User: The target is a bacterial cupin type-2 domain-containing protein, with this sequence: MQKSKVLKPNEINWEPHPQLANAKVAYLLSNRDEKVDVTCLLVHLPAGTQVEKHTHENSDDIVYVLKGKGKMWIDQVGDVPMVEGTFIRIPKGVLHQPRHIEEDLIAYDVFYPFLA

The starting design is a 74-residue minibinder: LIEEIIEKGREVLEEFLKKMESDVSVKEFDRLTDNGEYYIVRYLLFHSKYDEFIFKYVFYNKKTKELEVREPPI

Predicted complex (target, then binder):
Amino acid sequence: MQKSKVLKPNEINWEPHPQLANAKVAYLLSNRDEKVDVTCLLVHLPAGTQVEKHTHENSDDIVYVLKGKGKMWIDQVGDVPMVEGTFIRIPKGVLHQPRHIEEDLIAYDVFYPFLA
Amino acid sequence: LIEEIIEKGREVLEEFLKKMESDVSVKEFDRLTDNGEYYIVRYLLFHSKYDEFIFKYVFYNKKTKELEVREPPI
């Protein structure tokens, strides 16, 4: 039986983003740590962060923007504003790119199946 | 050792892409960086559906000697 998990704000552990200089991630729930089928994380992209176009081959990428200003380019959709309250679901295999990060962006990011 | 990591990293990445029936194929090794805990290997790939080049990454854990494809959050 899996255990319930609660993280208070001061228990959230931010780590360096694995690929992006100065960007940070905080794993809230993951296969890496809890062996569950989902990854839930917070991502912090500082203003001006450059992100390469990419795909996630096995996972949907679900983004809810908590703070900041930027855009998400998505194949067949184009640029979508990323502002507080924006919800985005990107299916596996779909090419996308965070762009024009004008203000430090913080997002809740969920991958199903898990990314990590 | 480094050449072996690059070679094995490519094999791991190709197997990952094959399992996913991906339209993405590995073209060449691009660079290796060292963040202390990992060797991070970046490969140039071609996405046939989009007619575009992209990068993907394989992480070599120096402690466990394991190789893992990692795709960026967001």

How does it sit on the target?

Advisor: All structures and outcomes here are computed predictions, unconfirmed by experiment. The binder's tail, Arg70 to Ile74, runs past target Gln19, His54 and His56 and reaches hydrophobic residues on the target's strands. The binder's third strand lies against target Pro18, Gln19, Glu52 and Thr55, while binder Phe16, Met20 and Ser22 gather around target Glu57.

User: Categorise binder Ser22 to Leu: affinity-enhancing, affinity-reducing or affinity-neutral.

Advisor: Affinity-reducing, as predicted, so the starting design remains the reference, the best so far. This loop serine hydrogen-bonds to target Glu57, whereas leucine only rests against it. A bulky, nonpolar side chain probably suits this spot beside a carboxylate less well than a small polar one.

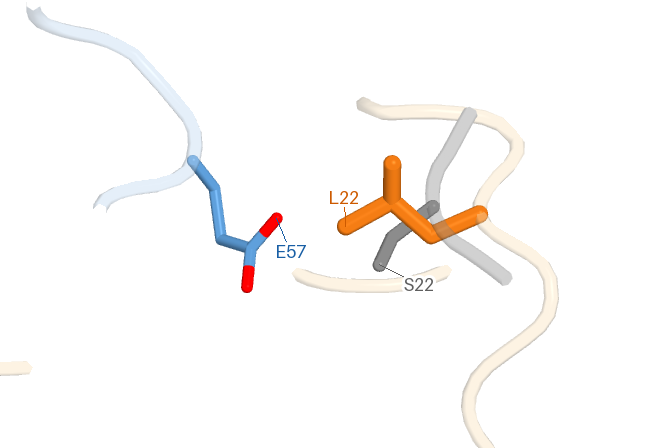
Ser22 to Leu beside target Glu57, with the old side chain gray, the new one orange and target residues blue. Here and below, any dashes link polar atoms that lie close in one sampled model; some don't hold up in repeat predictions, and the text doesn't count them.

User: If Phe16 to Trp and Pro72 to Met were made together, would you call the result a stronger or weaker binder?

Advisor: Stronger in the prediction, and this variant becomes the reference. Trp16, in the first helix, lies against target Glu57 as phenylalanine did. In the tail, Met72 keeps proline's contacts with target Gln19, His54 and His56 and adds target His17, Leu20 and Glu52. Elsewhere, binder Lys56 loses its salt bridge to target Glu57, and the tail's tip sheds some packing. Larger side chains may fill the interface better, but neither substitution can be credited alone.

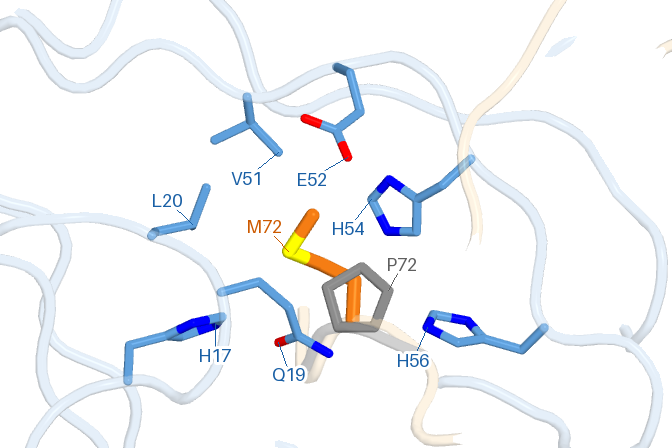
Pro72 to Met among target His17, Gln19, Leu20, Glu52, His54 and His56.

User: Is Ser25 to Thr deleterious to binding?

Advisor: No, it is predicted to be neutral, and the reference keeps serine. Neither residue at this first-strand position makes a steady contact with the target.

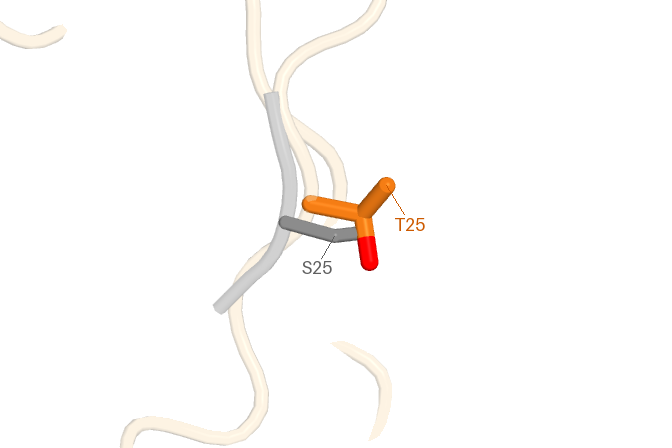
Ser25 to Thr, with no target residue near enough to draw.

User: Say whether His47 to Leu hurts or helps binding.

Advisor: Neither, as modelled, so His47 stays. From the second strand, histidine only grazes target Thr55, Glu57 and Gly93, and leucine only brushes target Thr55 and Leu95. There seems to be little contact to lose or gain.

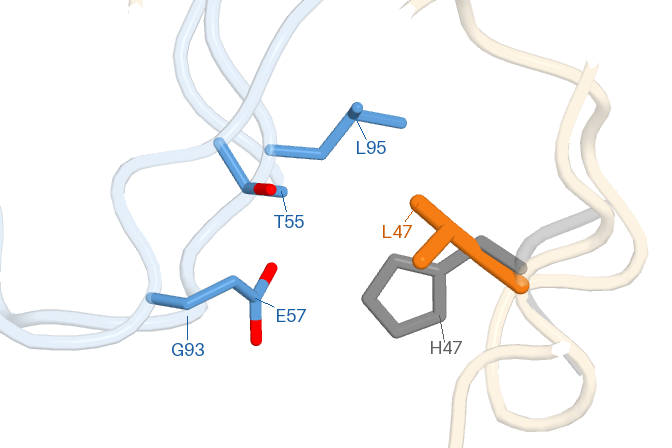
His47 to Leu near target Thr55, Glu57, Gly93 and Leu95.

User: Does the Ser22 to Asp variant enhance binding?

Advisor: No, predicted binding is essentially unaltered, and serine is retained. Aspartate gives up the hydrogen bond to target Glu57 and sets a like charge against it. The contacts do not explain why this is tolerated, but it suggests that small size or polarity matters more here than that particular bond.

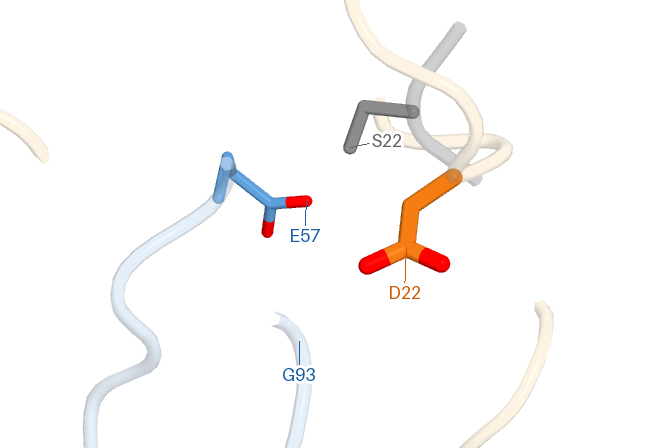
Ser22 to Asp near target Glu57 and Gly93.

User: Relative to the reference, is the Met72 to Glu variant a tighter or a looser binder?

Advisor: Neither; computed affinity roughly matches the reference, which keeps methionine. Glutamate retains the backbone hydrogen bond to target His56 and the packing against target Gln19 and His54, but loses target His17, Leu20 and Glu52. Binder Tyr57 also loses its hydrogen bond to target Glu52. Methionine's extra reach therefore looks dispensable, a reason for caution in attributing the earlier gain to it.

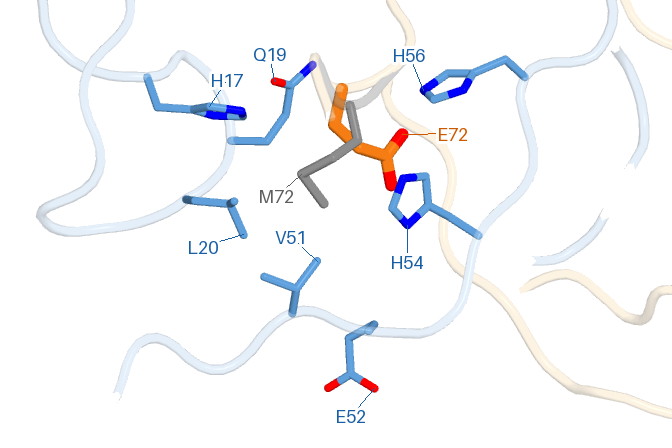
Met72 to Glu among target His17, Gln19, Leu20, Glu52, His54 and His56.

User: How would you categorise the effect of Val24 to Leu on affinity?

Advisor: It is predicted to be affinity-enhancing, and Leu24 joins the reference. Valine, on the first strand, scarcely reaches target Glu57, while leucine settles against it. The extra carbon plausibly closes a gap beside the glutamate's nonpolar stem. Binder Met72 loses contact with target His17 along the way.

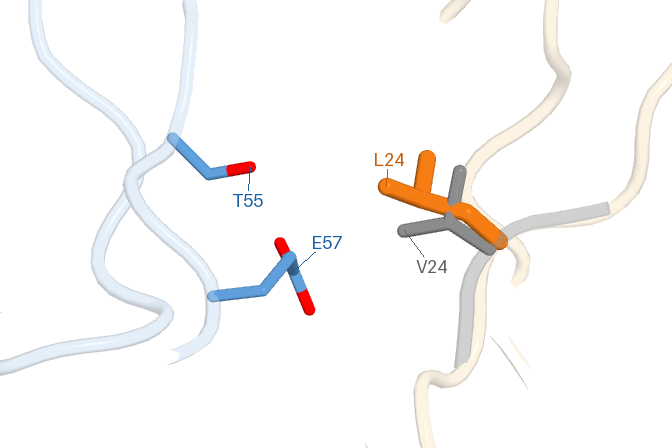
Val24 to Leu beside target Thr55 and Glu57.

User: Would Tyr57 to Leu together with Met72 to Thr give a stronger or weaker binder?

Advisor: Weaker, by prediction, so neither is kept. On the third strand, Leu57 touches target Pro18 and Gln19 but cannot supply tyrosine's hydrogen bond to target Glu52. Thr72 trades packing against target Leu20, Glu52 and His54 for target His17 and Pro18, and hydrogen-bonds to target Gln19. Binder Lys56 and Arg70 also each lose a hydrogen bond, to target Thr55 and Gln19 respectively. The disturbed polar network may be responsible, though the two substitutions cannot be separated.

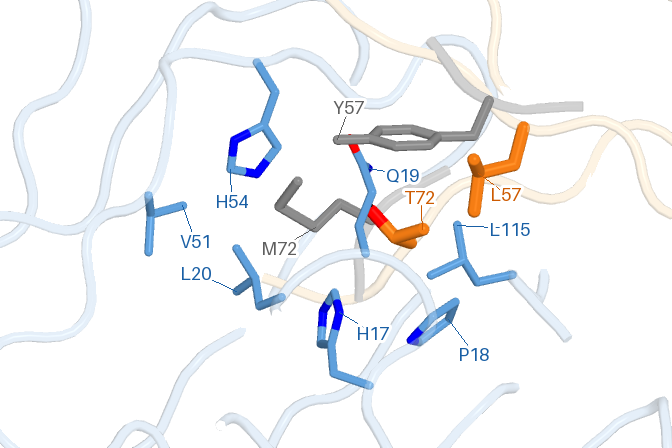
Tyr57 to Leu and Met72 to Thr near target His17, Pro18, Gln19, Leu20 and His54.

User: Is Lys27 to Ile deleterious?

Advisor: No, its computed effect is neutral, and lysine stays. This first-strand position has no lasting contact with the target either way, so removing its charge apparently matters little.

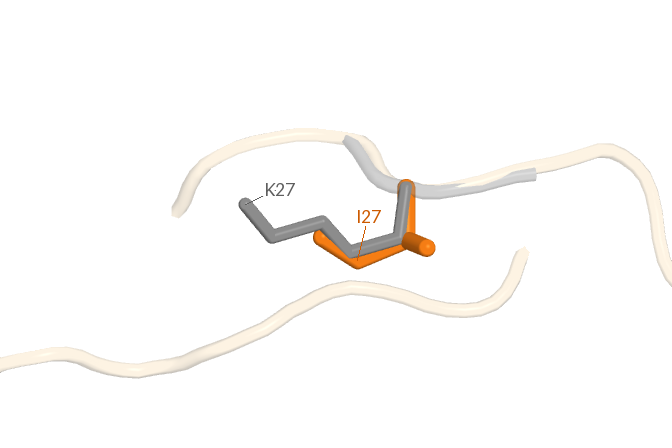
Lys27 to Ile, with no target residue close enough to show.

User: Does Glu71 to Leu hurt or help?

Advisor: It hurts predicted binding greatly, and the reference stands. Glu71, in the tail, lies against target His56 and Leu115 and hydrogen-bonds to the backbone of target Glu57, despite that residue's like charge. Leucine preserves the packing but loses the bond, and binder Ser22 loses its own bond to target Glu57. A regained salt bridge from binder Lys56 does not compensate. The likely lesson is that a well-placed carboxylate can be worth more than its nearby repulsion costs.

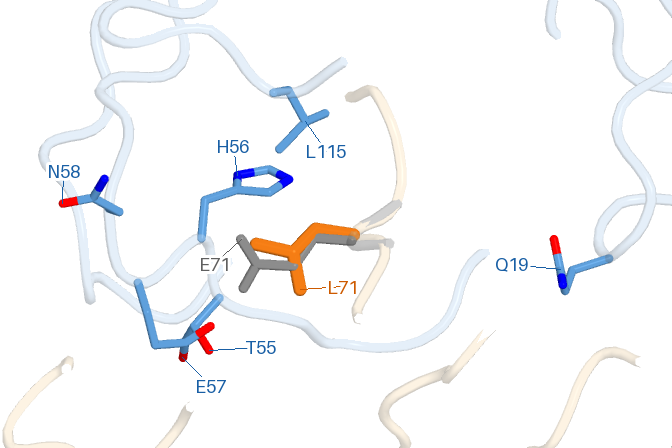
Glu71 to Leu near target His56, Glu57, Asn58 and Leu115.

User: Does the Tyr50 to Phe variant enhance binding?

Advisor: No, modelled binding is about the same, and tyrosine remains. Removing this loop residue's hydroxyl removes hydrogen bonds to the backbone of target Gly93 and Leu95. The ring still rests on target Asp75 and Leu95, and now on Gly93 too, so ring packing may be enough here.

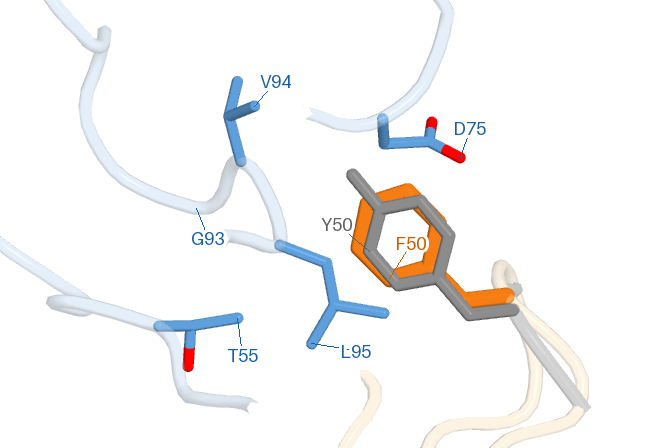
Tyr50 to Phe beside target Asp75, Gly93, Val94 and Leu95.

User: Is the Arg70 to Trp variant tighter or looser than the reference?

Advisor: Neither; expected affinity is comparable, and the substitution is not kept. Both residues hydrogen-bond to target Gln19 through the tail's backbone. Tryptophan adds contact with target Pro18, without evident benefit.

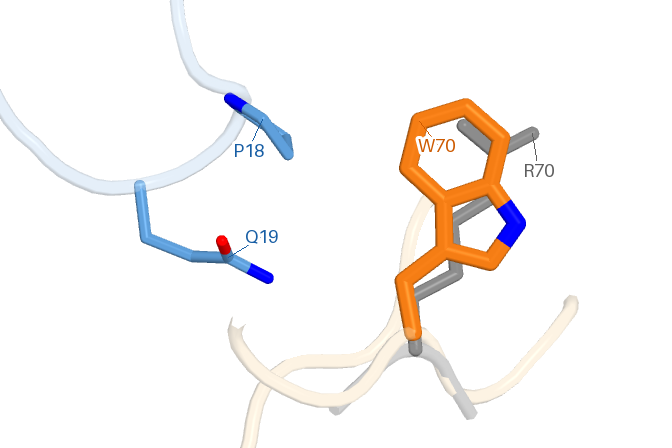
Arg70 to Trp beside target Pro18 and Gln19.

User: Categorise Leu24 to His: enhancing, reducing or neutral.

Advisor: Affinity-reducing in the prediction, so leucine stays. Histidine still lies against target Glu57, and binder Tyr50 even gains contact with target Val94, so the contacts alone do not explain the drop. A flat, polar ring may fit this space less well than leucine's aliphatic branch.

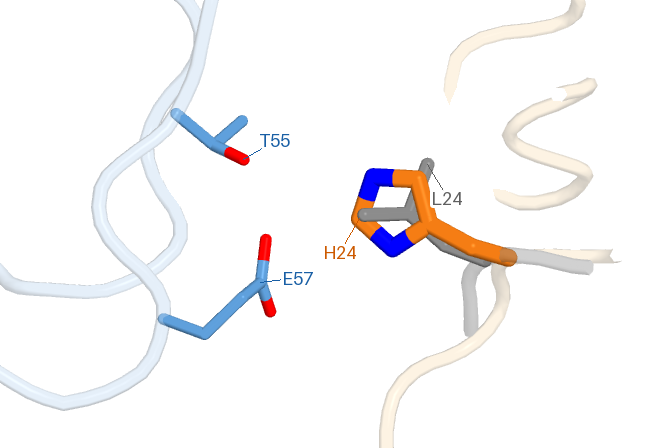
Leu24 to His beside target Thr55 and Glu57.

User: If Pro73 to Ile were made, would the binder be stronger or weaker?

Advisor: Stronger, as computed, and this becomes the reference. In the preceding reference, Pro73 touches target His17 and Pro18, with a backbone hydrogen bond to the former. Isoleucine keeps these, reaches target Leu41 and Phe111, and adds a backbone bond to target Gln19, as does binder Glu71. Binder Ile74 loses contact with target Leu45. Replacing proline frees a backbone NH and supplies a branched hydrophobic side chain, and both may contribute.

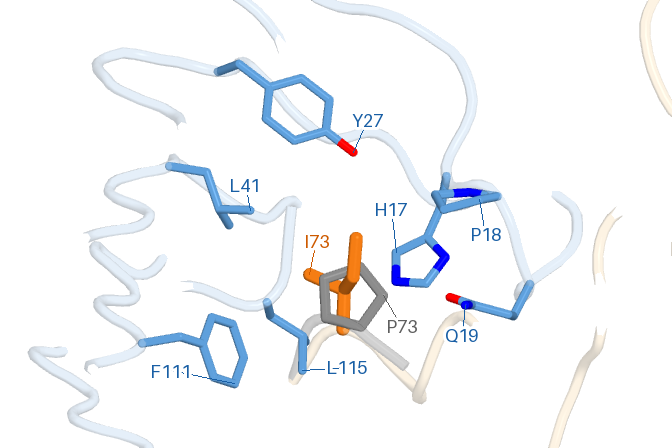
Pro73 to Ile among target His17, Pro18, Gln19, Leu41 and Phe111.

User: Is Glu71 to Gln deleterious to binding?

Advisor: Yes, it is predicted to be strongly deleterious, and glutamate stays. Despite its similar shape, glutamine only skims the target, losing the hydrogen bonds to target Gln19 and the Glu57 backbone, and the firm packing against target His56 and Leu115. Binder Lys56 and Arg70 lose hydrogen bonds too, and a salt bridge from binder Arg42 to target Glu52 does not make up for it. Taken with the leucine variant, this suggests that the carboxylate itself holds the tail in place.

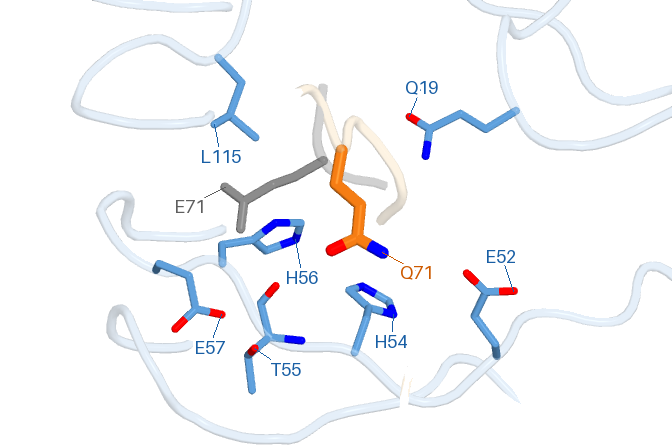
Glu71 to Gln near target Gln19, Thr55, His56, Glu57 and Leu115.

User: Say whether Arg70 to Ala hurts or helps.

Advisor: Neither, by prediction, so arginine is retained. The backbone hydrogen bond to target Gln19 survives, and binder Ile40 gains contact with target Pro18. Since alanine and tryptophan both serve, this position appears to work through its main chain.

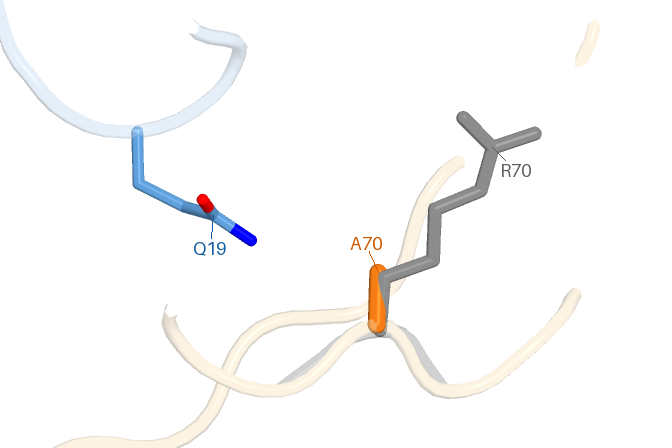
Arg70 to Ala beside target Gln19.

User: Does the Arg42 to Lys variant enhance binding?

Advisor: No, computed binding is about unchanged, and the reference stands. This second-strand arginine forms a salt bridge with target Glu52 in the starting design but hardly meets it in the reference. Lysine keeps the charge and is just as marginal.

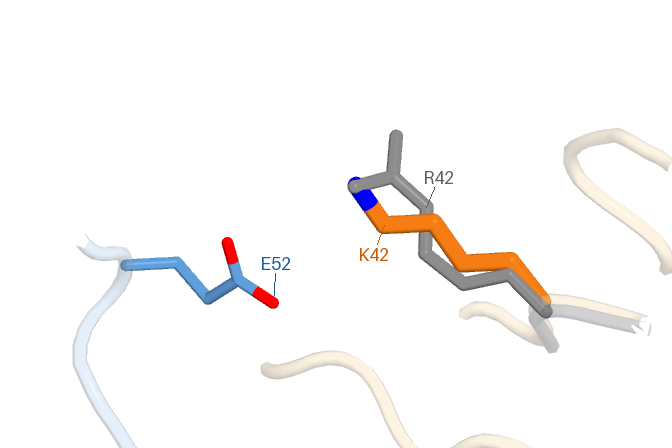
Arg42 to Lys near target Glu52.

User: Which design is best overall?

Advisor: The one carrying Phe16 to Trp, Val24 to Leu, Pro72 to Met and Pro73 to Ile. It is predicted to bind far better than the start, and its interface is modelled with confidence.

Its sequence is: LIEEIIEKGREVLEEWLKKMESDLSVKEFDRLTDNGEYYIVRYLLFHSKYDEFIFKYVFYNKKTKELEVREMII

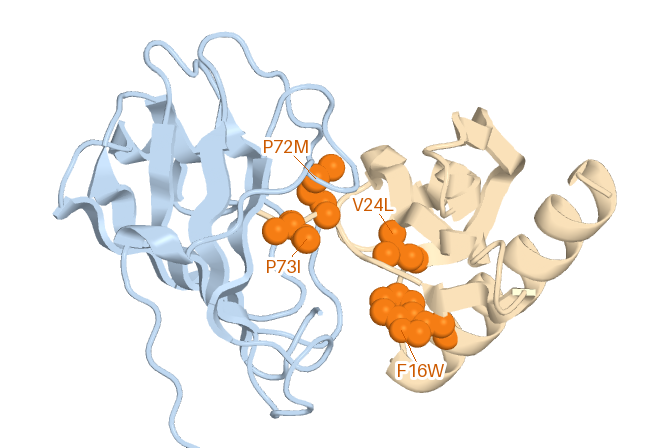
The final complex, with the target pale blue, the binder pale orange and side chains that differ from the start as orange spheres.

User: What does this target want from a binder?

Advisor: The predictions favor a tail that hydrogen-bonds through its backbone to target His17, Gln19, His54, His56 and His96. Within that tail they favor glutamate at 71, the most sensitive position tried, and isoleucine over proline at 73, reaching target Leu41 and Phe111. Position 72 accepts methionine or glutamate, and 70 accepts small or large side chains.

Around target Glu57, they favor leucine at binder position 24 and a small polar residue at 22. Trp16 belongs to this cluster, although its benefit appears only together with Met72. At binder position 50, either tyrosine or phenylalanine can cover target Leu95, while the substitutions tried at 25, 27, 42 and 47 make little difference.

They disfavor leucine or glutamine at 71, leucine at 22, histidine at 24, and the pairing of leucine at 57 with threonine at 72.